Client: This site on a bacterial GH16 domain-containing protein mixes acidic side chains with tryptophans, histidines and lysine-bearing loops. How can a minibinder satisfy charged and greasy surfaces so close together?

The target sequence is: MPVNRLCFLLLPVAALAAPPEGYKLHWADEFEGSSLDTAKWLHRTDSKHWSTQLPSNVTVADGNLILNLRKEQAGGKEYTGAGVISREAFRFGYYESRFRIDAGKGWHSSFWMMGHDGSGGTGTTKTELELDVIENDSIDLTSYGVNIHKWQGEHTTHGHKKVATPTLAEYRVFGCLYTPQQVIYYLDGQPVQTVDVSQLPHGDLHIWLTSIASHLGKTDRVDDARLPGRVLFDYVRFYSK

The starting binder is: DDVDDDDISEEIAEIRELISDAGEEDFDEIWEMLFELADAAGDSDELEEEIDELIFLASQKEKSFDPYLH

Consultant: It has to match both shape and charge, here using its second and third helices and a C-terminal tail. All the structures and binding changes we discuss are computational predictions, not observations.

Client: What happens with F35H, E62H and Y68L in the binder?

Consultant: Together they are predicted to weaken binding. In the second helix, His35 loses phenylalanine's contacts with the target's His215 and Lys218, while position 62 in the third helix stays peripheral. In the tail, Leu68 keeps the target's Trp208 and reaches Thr125, but gives up Met114 and His116. Smaller side chains may cover these surfaces less well, though no single mutation can be blamed.

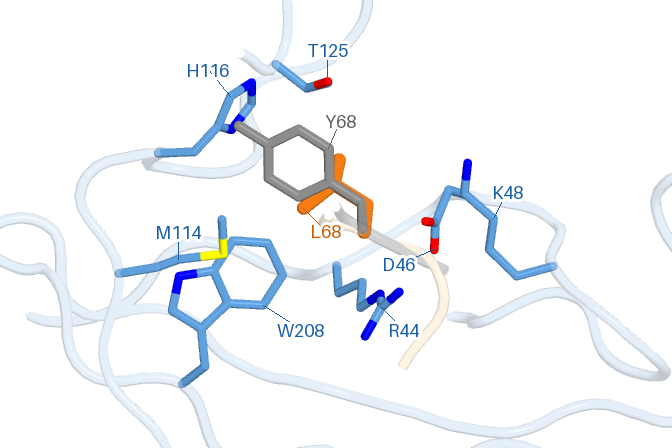
Y68L is shown near the target's Met114, His116 and Trp208, with the old side chain gray, the new one orange and target residues blue. The close-ups each come from a single predicted structure, whose polar contacts are dashed; only those that persist from model to model count as bonds in the text.

Client: And Q60R, L69F and H70S?

Consultant: The modelled interface deteriorates. Arg60, in the third helix, trades hydrogen bonds to the target's Asn147 and His149 for one to Thr157. Phe69 adds contact with the target's Leu216, but the short Ser70 loses both that residue and a hydrogen bond to Glu135. The lost polar contacts may outweigh the gains.

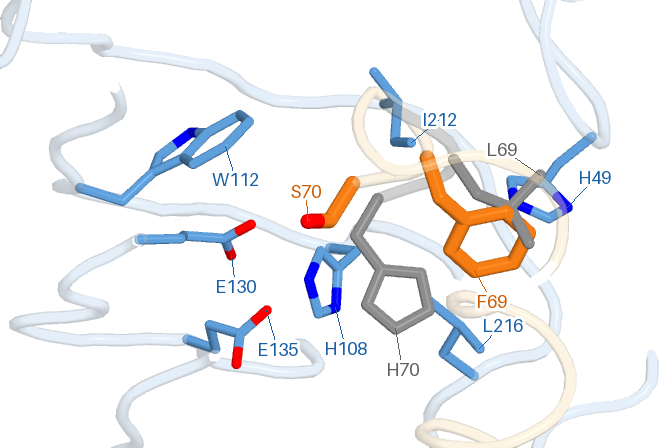
H70S and L69F are shown with the target's His49, Glu135 and Leu216.

Client: What about D52N, E62Y and L69W?

Consultant: The predicted effect is strongly negative, and no reliable binding arrangement emerges. Asn52, in the third helix, lacks the charge that paired with the target's Lys218, and the other mutations add bulk. Either could matter, but the cause is unresolved.

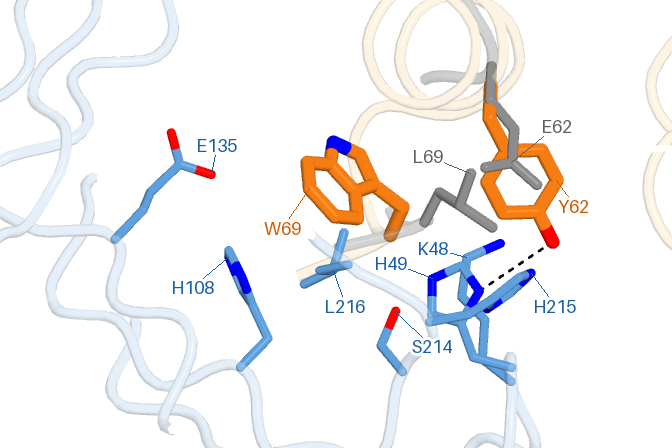
L69W and E62Y are shown near the target's Lys48, His49 and His215.

Client: How do F35I, Y68P and L69I fare?

Consultant: They are predicted to weaken binding greatly, leaving the binder's placement uncertain. Two aromatic rings disappear, and proline restricts the tail where its backbone hydrogen-bonds to the target's Arg44. These are possible causes only.

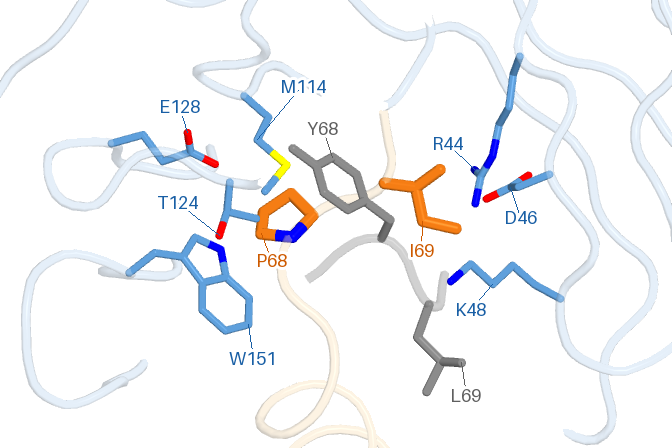
Y68P and L69I, overlaid on the earlier design's pose, are shown with the target's Arg44, Lys48 and Met114.

Client: And I55F alone?

Consultant: The modelled interface improves, so this variant becomes the current lead. Like isoleucine, Phe55 in the third helix rests against the target's Lys218. A broad ring plausibly covers the lysine's hydrocarbon stem better, although it finds no new partner and the binder's Trp31 loses contact with the target's Leu216.

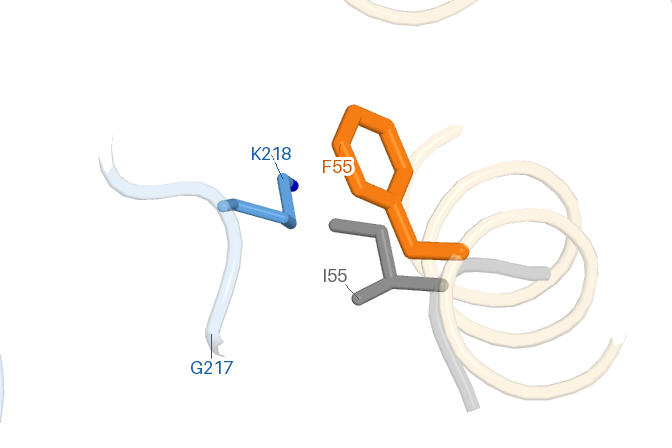
I55F is shown beside the target's Gly217 and Lys218.

Client: What does L69I do to that lead?

Consultant: It is predicted to weaken binding. Either isomer touches the target's His49, but the neighbouring binder residue His70 leaves Leu216 for His108 and Glu135. Branching close to the backbone may reposition the tail unfavorably, though the contacts give no clear explanation.

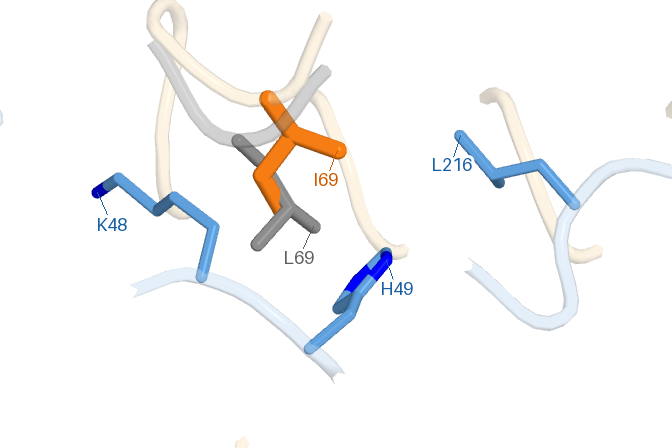
L69I is shown with the target's Lys48, His49 and Leu216.

Client: How about S64E?

Consultant: The predicted effect is negative. At the end of the third helix, Glu64 keeps serine's contact with the target's His155 and adds a hydrogen bond. The contacts don't explain the decline, but a new bond need not repay the cost of taking water away from a charged group.

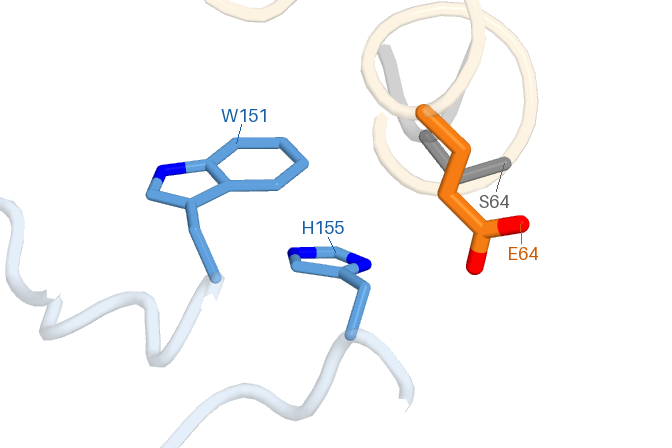
S64E is shown beside the target's Trp151 and His155.

Client: And P67E, in the tail?

Consultant: The modelled interface deteriorates sharply. Glu67 retains proline's contact with the target's Trp151, touches Met114, and hydrogen-bonds to His116 and Thr127. Despite those additions, losing the rigid ring may loosen the tail, and a carboxylate is an awkward match for nonpolar neighbours.

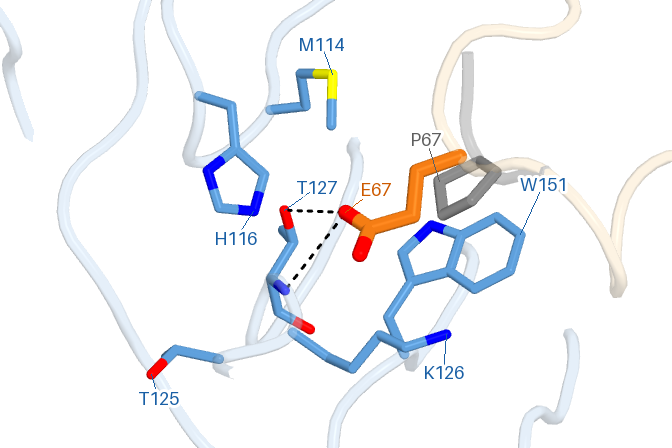
P67E is shown with the target's Met114, His116, Thr127 and Trp151.

Client: What follows from S59V, S64H and Y68M?

Consultant: Binding is predicted to weaken greatly. Val59, in the third helix, settles against the target's Leu216, and His64 hydrogen-bonds to His155. Met68, however, loses tyrosine's contact with Met114 and its hydrogen bond to His116. The missing ring and hydroxyl are plausible culprits, but enlarging position 64 could also contribute.

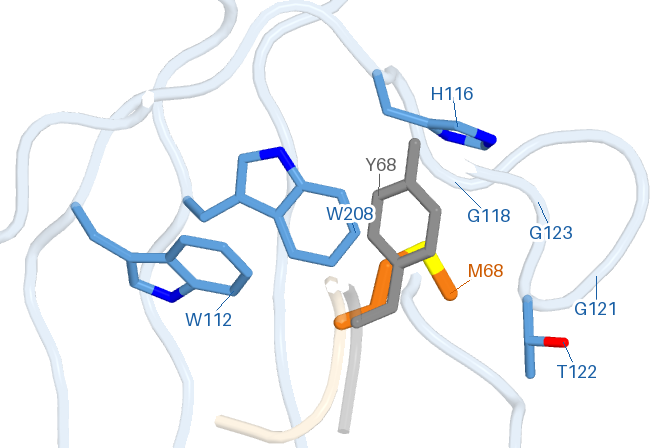
Y68M is shown with the target's Trp112, His116 and Trp208.

Client: And F55Y, E62P and Y68L?

Consultant: The predicted effect is heavily negative, with no trustworthy model of the complex. Proline could disrupt the third helix, Tyr55 adds a hydroxyl to the ring that lay against the target's Lys218, and Leu68 removes an aromatic group. Their effects cannot be separated.

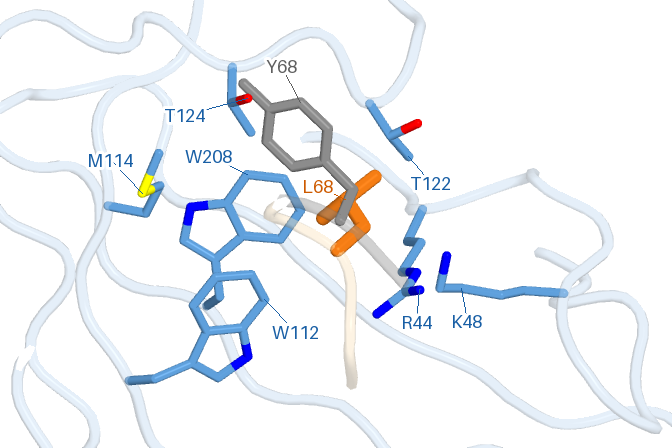
Y68L is shown near the target's Arg44, Met114 and Trp208.

Client: What about W31Y, Q60N and H70K?

Consultant: This variant is predicted to strengthen binding and becomes the current lead, keeping Phe55. His70 lay against the target's His49 and Leu216, whereas Lys70 extends past His108 and Trp112 to form salt bridges with Glu130, Asp132 and Glu135. A long, positive side chain suits that acidic cluster.

Tyr31, in the second helix, still touches the target's His215 but loses its hydrogen bond, and the shorter Asn60 loses one to Asn147. Meanwhile, the binder's Glu62 gains hydrogen bonds to His49 and His215, and its Asp52 pairs with Lys162. Lysine is the likeliest source of the gain, but that is an inference, since the mutations come together.

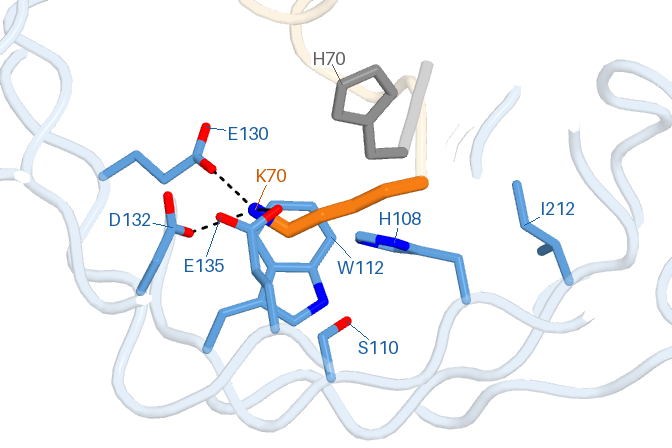
H70K is shown with the target's Trp112, Glu130, Asp132 and Glu135.

Client: How does F35I do by itself?

Consultant: The modelled interface deteriorates. Ile35 still meets the target's Lys218, Thr219 and Asp220 but no longer reaches His215, which His35 also lost. Phenylalanine seems better sized to span this loop.

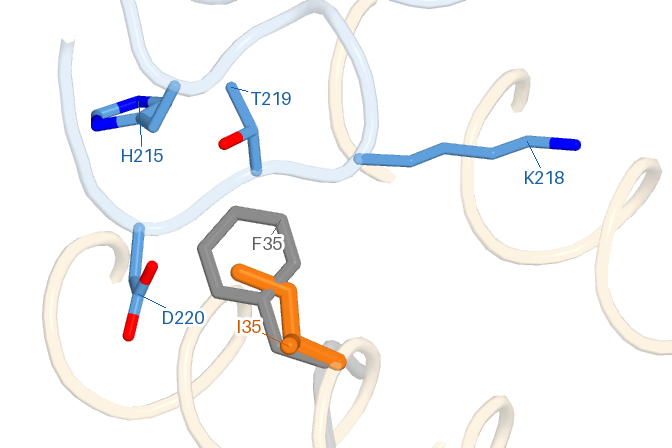
F35I is shown with the target's His215, Lys218, Thr219 and Asp220.

Client: And P67M?

Consultant: It is predicted to weaken binding. Met67 retains the target's Met114 and Trp151 but loses Lys126, and the binder's adjacent Tyr68 loses its hydrogen bond to the Thr125 backbone. Since both charged and nonpolar replacements fall short, proline's shape and stiffness probably matter.

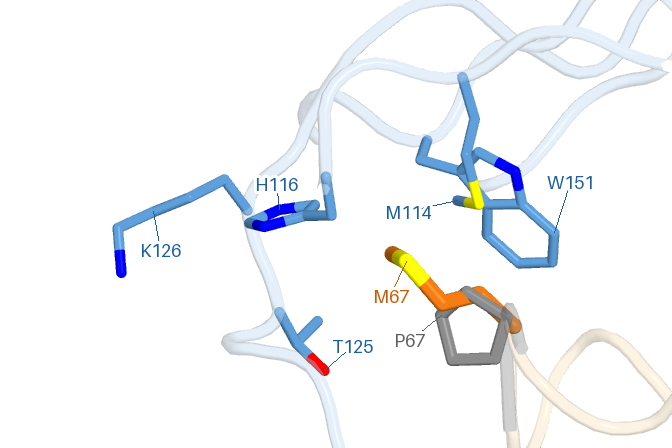
P67M is shown with the target's Met114, Lys126 and Trp151.

Client: What about Y31F, E62R and D66F?

Consultant: The predicted effect is severely negative, and the binder cannot be placed dependably. Phe31 drops a hydroxyl, Arg62 reverses the charge beside the target's His49 and His215, and Phe66 in the tail cannot keep aspartate's salt bridge to Lys48. Losing the acids may be costly, but neither change is isolated.

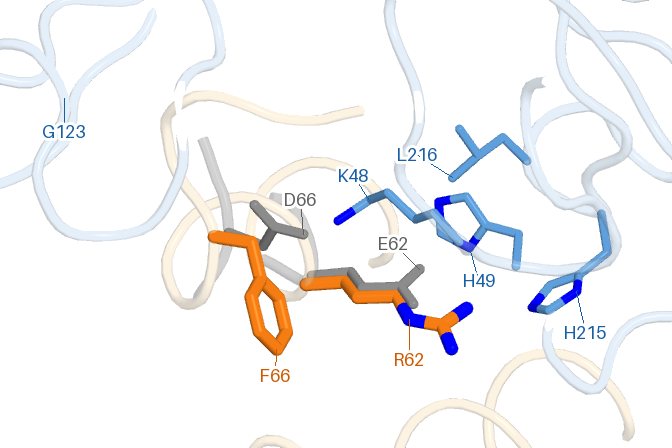
E62R and D66F are shown near the target's Lys48, His49 and His215.

Client: And K63V?

Consultant: The modelled interface deteriorates. From the third helix, Lys63 runs along the target's His149 and Trp151 to pair with Glu130. Valine only grazes those rings and forms no salt bridge, suggesting that both reach and charge count.

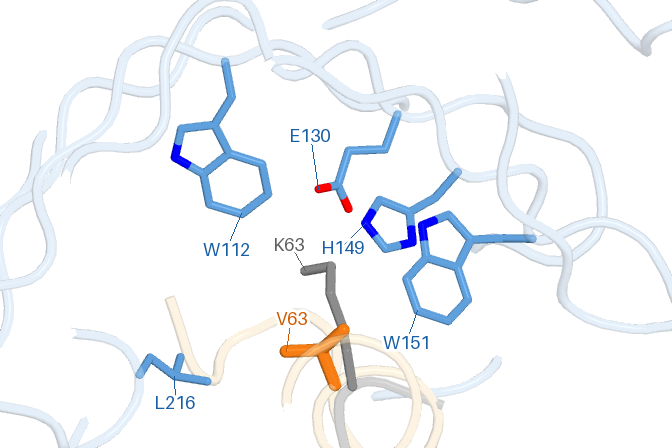
K63V is shown with the target's Glu130, His149 and Trp151.

Client: Which design comes out best overall?

Consultant: The one carrying W31Y, I55F, Q60N and H70K, whose interface is predicted with confidence.

Its sequence is: DDVDDDDISEEIAEIRELISDAGEEDFDEIYEMLFELADAAGDSDELEEEIDELFFLASNKEKSFDPYLK

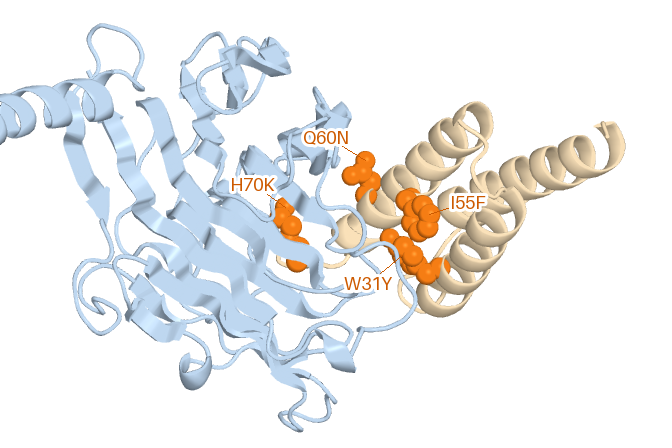
The whole final complex is shown with the target pale blue, the binder pale orange and side chains that differ from the start as orange spheres.

Client: So what does this target want from a binder?

Consultant: The predictions favor long, positive side chains reaching its acidic cluster: Lys63 and, with less direct evidence, Lys70. They favor phenylalanines at binder positions 35 and 55 against the loop bearing the target's His215 and Lys218, a small serine at 64, and a tail with rigid Pro67 and Leu69.

The binder's Tyr68 looks worth keeping beside the target's Met114 and Trp208, as do Glu48, Asp52 and Asp66 opposite target lysines and Glu62 by the histidines, although none is changed alone. The predictions argue against shortening Lys63, shrinking Phe35, replacing Pro67, or assuming that an extra hydrogen bond means a better interface.